A glutamine on a helix of the target, a bacterial HU family DNA-binding protein, sits at the centre of this site, where all three binding loops (CDRs) of the starting nanobody meet it.

Target sequence: MAEKKLITKEDLAEQLATTGRMQKGEATKAIEIVFAAIAQGLVDPEYGAVKIAGFGQFVLVERPSRTGVNPSNTDEKIEIPASRAVKFKPSKTLKDLVNGK

Starting nanobody: QVQLVESGGGSVQPGESLRLSCQASGRSISPFTMAWYRQAPGKQRELVARIALLDVEIYGDSAWGRFTISRDNTRNTVYLQMTSLNVEDTAVYYCNGNRGLPRRRSGENDYWGRGTQVTVSS

The predicted pose of the binder on its target:
Amino acid sequence: MAEKKLITKEDLAEQLATTGRMQKGEATKAIEIVFAAIAQGLVDPEYGAVKIAGFGQFVLVERPSRTGVNPSNTDEKIEIPASRAVKFKPSKTLKDLVNGK
Amino acid sequence: QVQLVESGGGSVQPGESLRLSCQASGRSISPFTMAWYRQAPGKQRELVARIALLDVEIYGDSAWGRFTISRDNTRNTVYLQMTSLNVEDTAVYYCNGNRGLPRRRSGENDYWGRGTQVTVSS
Repeated sequence: MAEKKLITKEDLAEQLATTGRMQKGEATKAIEIVFAAIAQGLVDPEYGAVKIAGFGQFVLVERPSRTGVNPSNTDEKIEIPASRAVKFKPSKTLKDLVNGK
Repeated sequence: QVQLVESGGGSVQPGESLRLSCQASGRSISPFTMAWYRQAPGKQRELVARIALLDVEIYGDSAWGRFTISRDNTRNTVYLQMTSLNVEDTAVYYCNGNRGLPRRRSGENDYWGRGTQVTVSS
């Protein structure tokens, strides 16, 4: 059974360096800066979303607290605290692309 | 509100090292892009180092290869490790924290310390 290969940041940097005619170290740093900016936008209390037109958007989603049970003692209830999650919502263009349209 | 207080400055000889610290209070610095700037007499303030989210480090030309920025979010502290100091590194070093994207309102998201003096002389 063949395993799927993974495209890494290093692979993206090589592609960026070739296409953009820059050194690989510069390409690596550029990728890192872009994703740091995305993270900054996600943690910003005024926004909480970063949209890349034609690709999709990253959004911060709130997960409310809830009651669960202690897995070591199912007669004991515990509170599972609220949390935040990051979701990616693909654009229609990206969805069509991955389906061969 | 965030308050930033720098420490660790002083007088050293060329070739020596110093470690600057920036203690933040009021709020966690974890969502902040943190930076060190410096200003020598008669010169404009310049970027020394920046640490963005995901710990992405960016260095100014004068600092590259000699200085290292780091952060410890559990201590709410940012550091600047300076090595191979020379007389041109003499300046007041300022800690900076910023939460905003380029289009955000300034002031509420841009905080500065009072600075710490570094003097390198033979």

Numbering is sequential along each chain and follows no antibody scheme. The glutamine, target Gln40, hydrogen-bonds with binder Pro31, Thr33 and Arg99. CDR2 lies along the same helix, while CDR3 reaches the acidic target loop containing Asp44 and Glu46. The structures and binding effects described here, however plausible, are computed rather than measured.

## Trial 1: Ile58→Trp

In CDR2, Ile58 rests against target Ile33. With Ile58→Trp, predicted binding comes out weaker than for the starting design, which remains the current lead. The variant cannot be placed reliably on the target, so its contacts are unknown. The indole may simply be too large for this position.

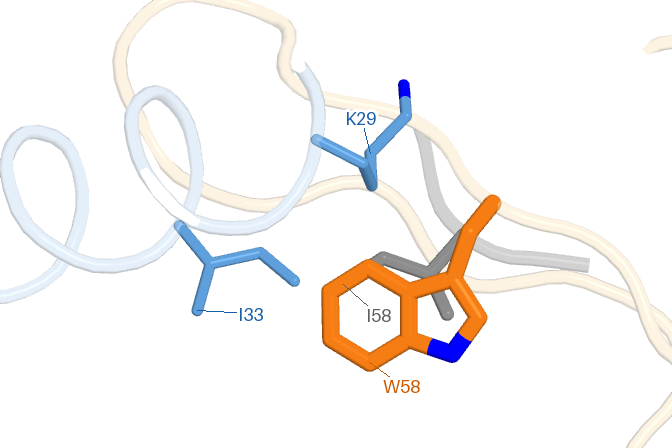
Ile58→Trp, with the old side chain in gray, the new one in orange, and target Lys29 and Ile33 in blue. Each close-up shows one of several predicted models, with close polar atoms joined by dashes; the description keeps to bonds found in a majority of the models.

## Trial 2: Glu57→Asp

This substitution shortens a CDR2 residue whose backbone hydrogen-bonds to target Lys29. The variant is predicted to bind about as strongly as the current lead and is not kept. Asp57 retains the bond and adds a salt bridge to Lys29. Packing is both gained and lost elsewhere, and the changes may cancel.

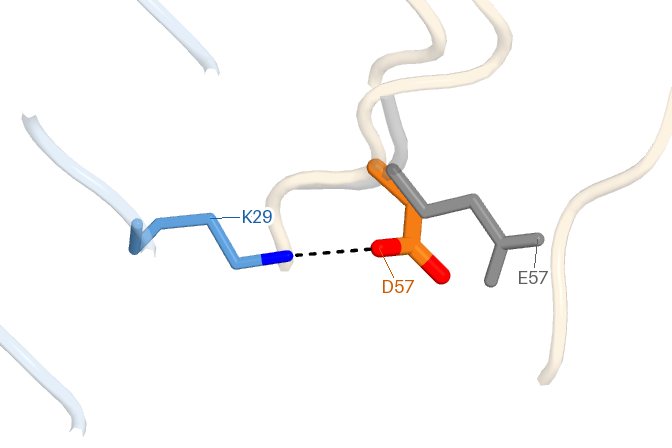
Glu57→Asp beside target Lys29.

## Trial 3: Leu53→Asn

Leu53 in CDR2 lies against target Ala39, Gln40 and Val43. For Leu53→Asn, the prediction is that binding goes down, so leucine stays. Asn53 reaches only Gln40, suggesting that a polar amide is a poor cover for the nonpolar alanine and valine.

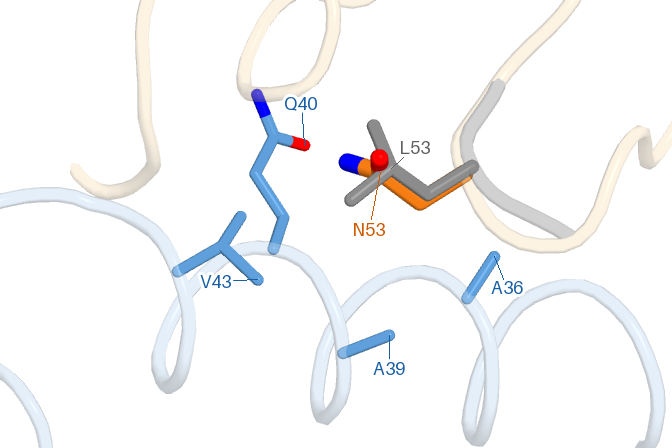
Leu53→Asn with target Ala36, Ala39, Gln40 and Val43.

## Trial 4: Ala52→Leu and Gly100→Arg

Ala52 in CDR2 only grazes target Ala36, and Gly100 in CDR3 makes no lasting contact. The double substitution is computed to bind better and becomes the current lead.

Leu52 now packs against Ala36, while Arg100 has no steady partner. Binder Ile58 gains contact with target Lys29, and binder Val56 leaves Ala36. Leucine plausibly fills space above the small alanine, but this trial cannot separate the two substitutions.

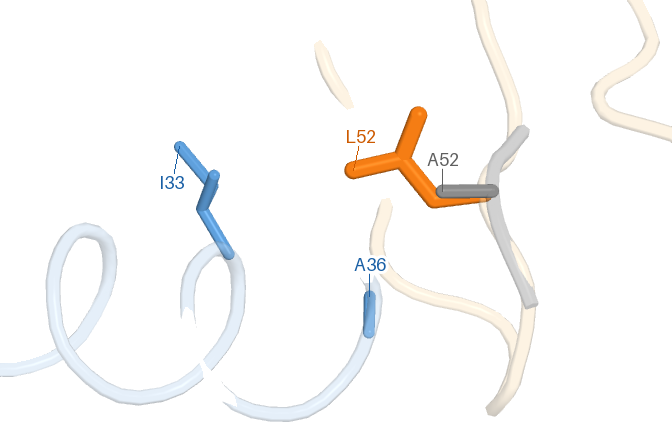
Ala52→Leu with target Ile33 and Ala36.

## Trial 5: Ile58→Ser

Binder Ile58 now touches both Lys29 and Ile33 of the target. The Ile58→Ser variant is expected to bind more weakly than the current lead and is set aside. Ser58 holds neither contact. Together with the tryptophan result, this suggests a need for a medium-sized hydrophobic side chain.

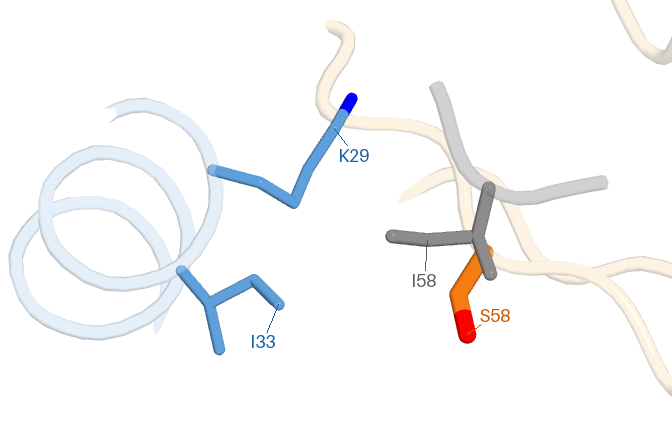
Ile58→Ser with target Lys29 and Ile33.

## Trial 6: Pro102→Tyr

Pro102 in CDR3 has no consistent contact with the target. Carrying Pro102→Tyr, the modelled complex appears more stable, and the substitution joins the current lead.

Tyr102 only brushes target Tyr47, and binder Ile58 loses target Lys29. However, target Asp44 gains a salt bridge from binder Arg100 and a backbone hydrogen bond from binder Leu101. Replacing the rigid proline may let CDR3 settle against the acidic loop.

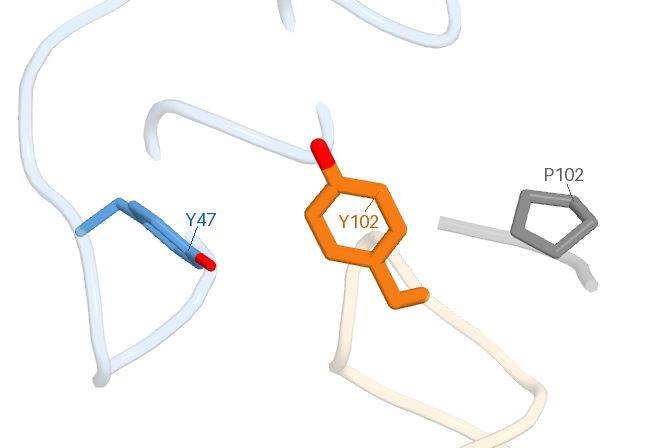
Pro102→Tyr near target Tyr47, with the old binder laid onto the new pose.

## Trial 7: Arg100→Gly

This reversion removes a CDR3 arginine that now forms salt bridges with target Asp44 and Glu46. With Arg100→Gly, computed binding comes out weaker, so arginine stays. Gly100 scarcely reaches target Gln40 and Asp44, and binder Leu101 loses its bond to Asp44. In this background the arginine contributes in its own right, probably by matching the loop's negative charge.

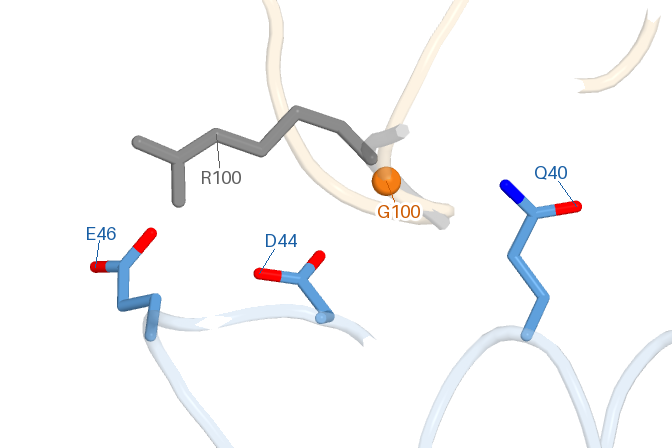
Arg100→Gly with target Gln40, Asp44 and Glu46.

## Trial 8: Leu52→Ile

Binder Leu52, which sits on target Ala36, is exchanged for its isomer. The variant is predicted to bind far less strongly than the current lead and is dropped. Ile52 touches both Ala36 and target Ile33, so the contacts do not explain the loss. Branching closer to the backbone may strain CDR2.

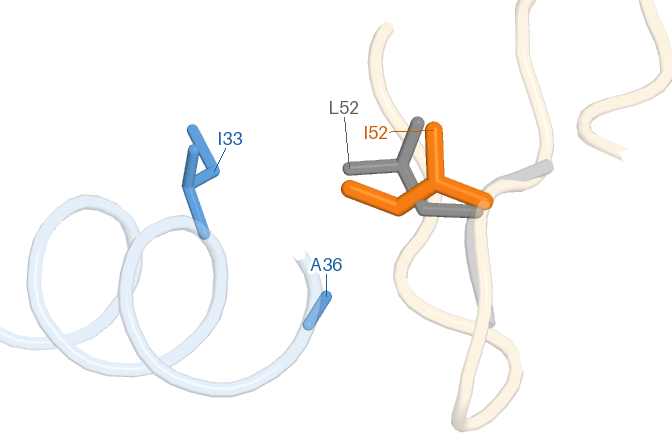
Leu52→Ile with target Ile33 and Ala36.

## Trial 9: Thr33→Ser and Tyr102→Trp

Thr33 in CDR1 hydrogen-bonds to target Gln40, and Tyr102 in CDR3 lightly touches target Tyr47. For the two substitutions together, predicted binding is down, and neither is kept.

Ser33 loses the hydrogen bond, while Trp102 lies against target Gln40, Gly41 and Tyr47. Among other shifts, binder Pro31, Arg99 and Leu101 lose packing on target Val43, Pro45 and Gln40, respectively. The missing bond, displacement by the larger ring, or both could be responsible.

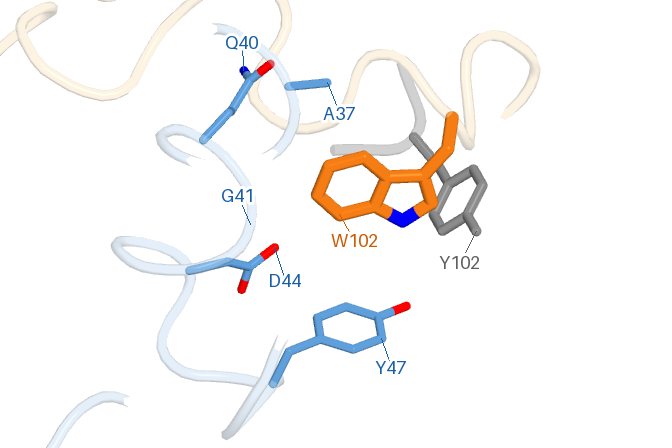
Tyr102→Trp with target Ala37, Gln40, Gly41, Asp44 and Tyr47.

## Trial 10: Arg105→Lys

Arg105 in CDR3 forms a salt bridge with target Glu46. The lysine variant is computed to be roughly equivalent to the current lead, which is retained. Lys105 finds no regular partner, so the bridge seems dispensable, perhaps because binder Arg100 already pairs with Glu46.

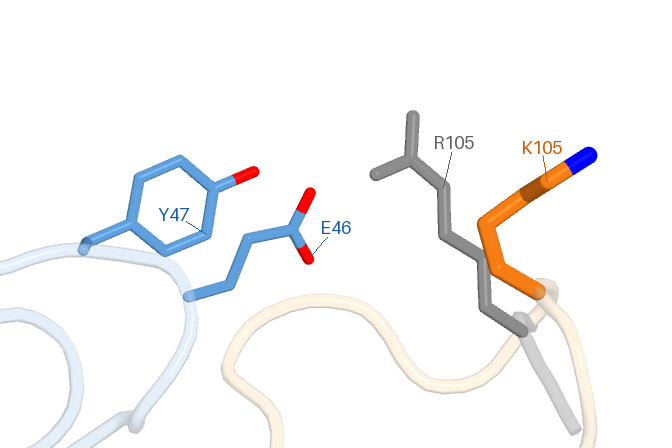
Arg105→Lys with target Glu46 and Tyr47.

## Trial 11: Asn98→Ser

Asn98 in CDR3 makes only glancing contact with target Gln40. The Asn98→Ser variant is expected to bind about on par with the current lead and is not adopted. Ser98 is just as peripheral, which suggests that neither small polar side chain contributes much.

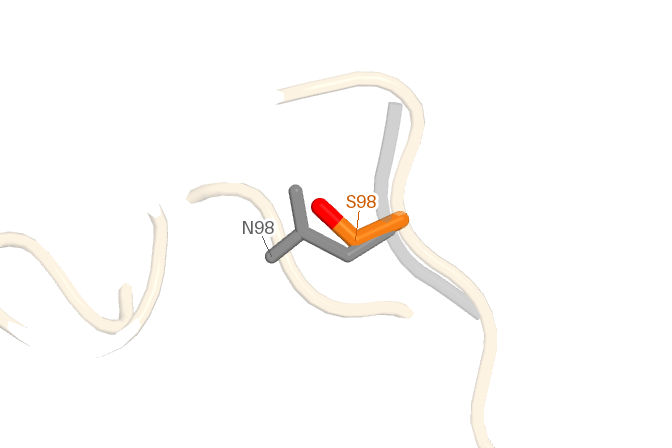
Asn98→Ser, with no target residue close enough to be drawn.

## Trial 12: Phe32→Leu

Phe32 in CDR1 hardly touches target Gln40. Carrying Phe32→Leu, the modelled complex appears less stable, so phenylalanine stays.

Leu32 touches Gln40 just as lightly. However, binder Pro31, Arg99 and Leu101 lose hydrogen bonds to target Gln40, Val43 and Asp44, respectively, although binder Asn98 gains one to Gln40. The aromatic ring probably supports the loops that make these bonds.

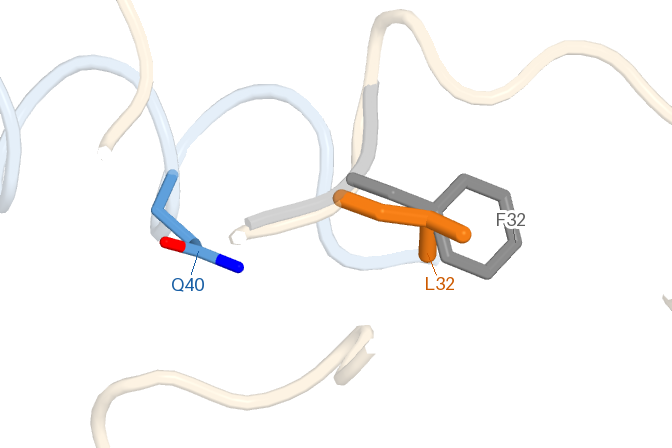
Phe32→Leu near target Gln40.

## Trial 13: Glu57→Gln

This substitution removes the charge from binder Glu57, whose backbone bonds to target Lys29. With Glu57→Gln, predicted binding comes out about equal, and the current lead is unchanged. The bond persists, and binder Arg104 gains a salt bridge to target Glu46. Glutamate, aspartate and glutamine probably fare alike because their shared contact uses the backbone.

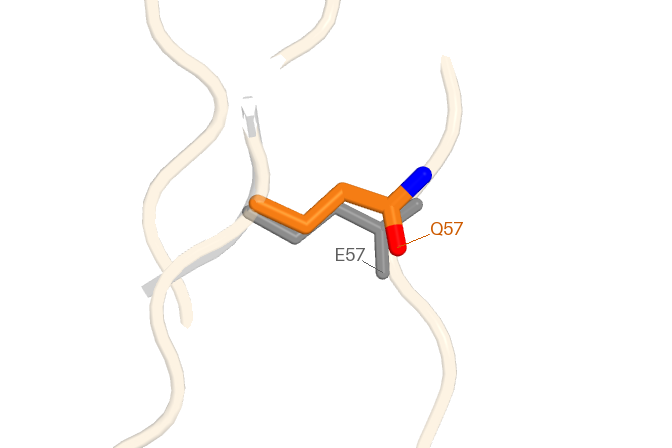
Glu57→Gln, with no target residue near enough to be shown.

## Trial 14: Leu53→Phe

In the current lead, Leu53 of CDR2 contacts target Ala39 and Gln40. The phenylalanine variant is predicted to bind far less strongly and is discarded.

Phe53 covers more of the helix, adding target Ala36 and Val43. Yet binder Pro31 and Arg99 lose their contacts with Val43, and binder Arg100 loses its salt bridge to target Asp44. The ring may wedge the other loops away from the target.

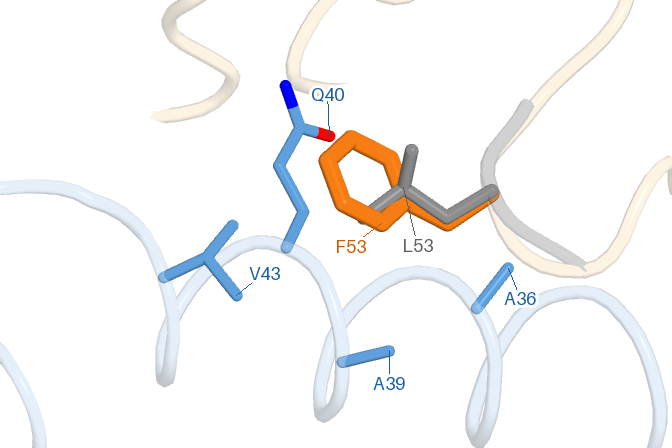
Leu53→Phe with target Ala36, Ala39, Gln40 and Val43.

## Trial 15: Asn109→Tyr

Asn109 in CDR3 just reaches target Pro45. For Asn109→Tyr, predicted binding is up, and the variant becomes the current lead.

Tyr109 packs against Pro45, and binder Arg104 forms a salt bridge with target Glu46. That bridge also appears in trial 13 without benefit, so the likelier cause is the favorable pairing of an aromatic face with a proline ring.

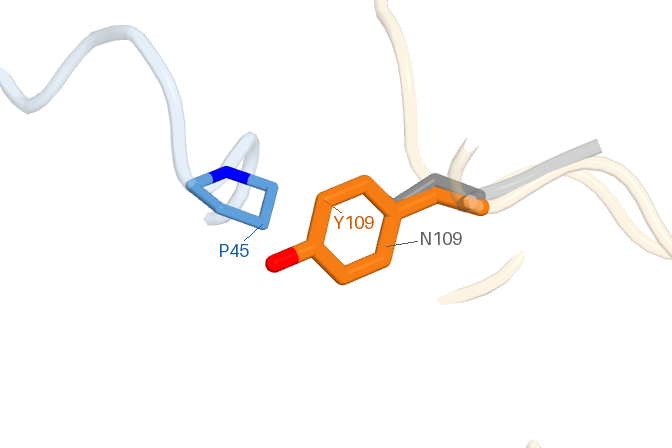
Asn109→Tyr beside target Pro45.

## Trial 16: Val56→Tyr

Val56 in CDR2 leans on target Glu32. Against the current lead, Val56→Tyr is computed to bind worse and is not kept. Tyr56 still contacts Glu32, and binder Leu52 gains target Ile33, but binder Glu57 loses its backbone bond to target Lys29. The added bulk may shift this end of CDR2.

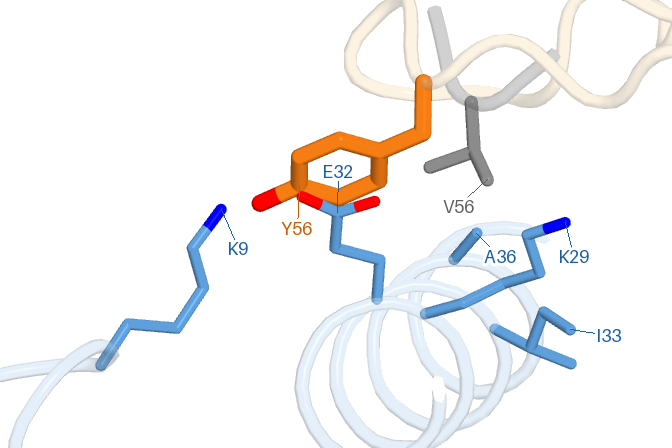
Val56→Tyr with target Lys9, Lys29, Glu32, Ile33 and Ala36.

## The resulting design

The best design overall comes from trial 15 and carries Ala52→Leu, Gly100→Arg, Pro102→Tyr and Asn109→Tyr. It is predicted to bind far better than the starting nanobody, with moderate confidence in the modelled interface.

Final sequence: QVQLVESGGGSVQPGESLRLSCQASGRSISPFTMAWYRQAPGKQRELVARILLLDVEIYGDSAWGRFTISRDNTRNTVYLQMTSLNVEDTAVYYCNGNRRLYRRRSGEYDYWGRGTQVTVSS

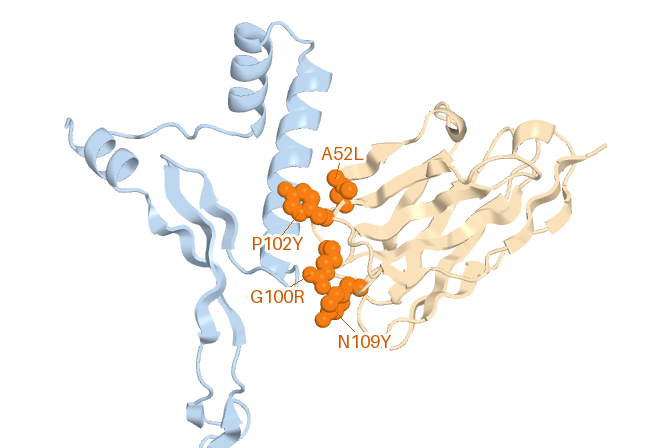
The final complex, with the target in pale blue, the binder in pale orange and the side chains that differ from the start as orange spheres.

## What this target wants from a binder

Around target Gln40, the predictions favor keeping the hydrogen bonds from binder Thr33 and the backbones of Pro31 and Arg99, with aromatic Phe32 as a likely support. Along the target helix, they favor moderately sized aliphatic side chains in CDR2: Leu52 on Ala36, Leu53 on Ala39, Val56 on Glu32 and Ile58 on Ile33. Binder Leu54 also covers this helix but is untested.

At the target's acidic loop, they favor a positive Arg100 facing Asp44 and Glu46, an aromatic Tyr109 against Pro45, and tyrosine over proline at binder position 102. Binder positions 57, 98 and 105 tolerate the conservative substitutions tried.

The predictions argue against large aromatic rings at binder positions 53, 56 and 58, small polar residues at 53 and 58, and isoleucine at 52. They favor added contact at one position mainly when the hydrogen bonds and salt bridges of the neighboring loops stay intact.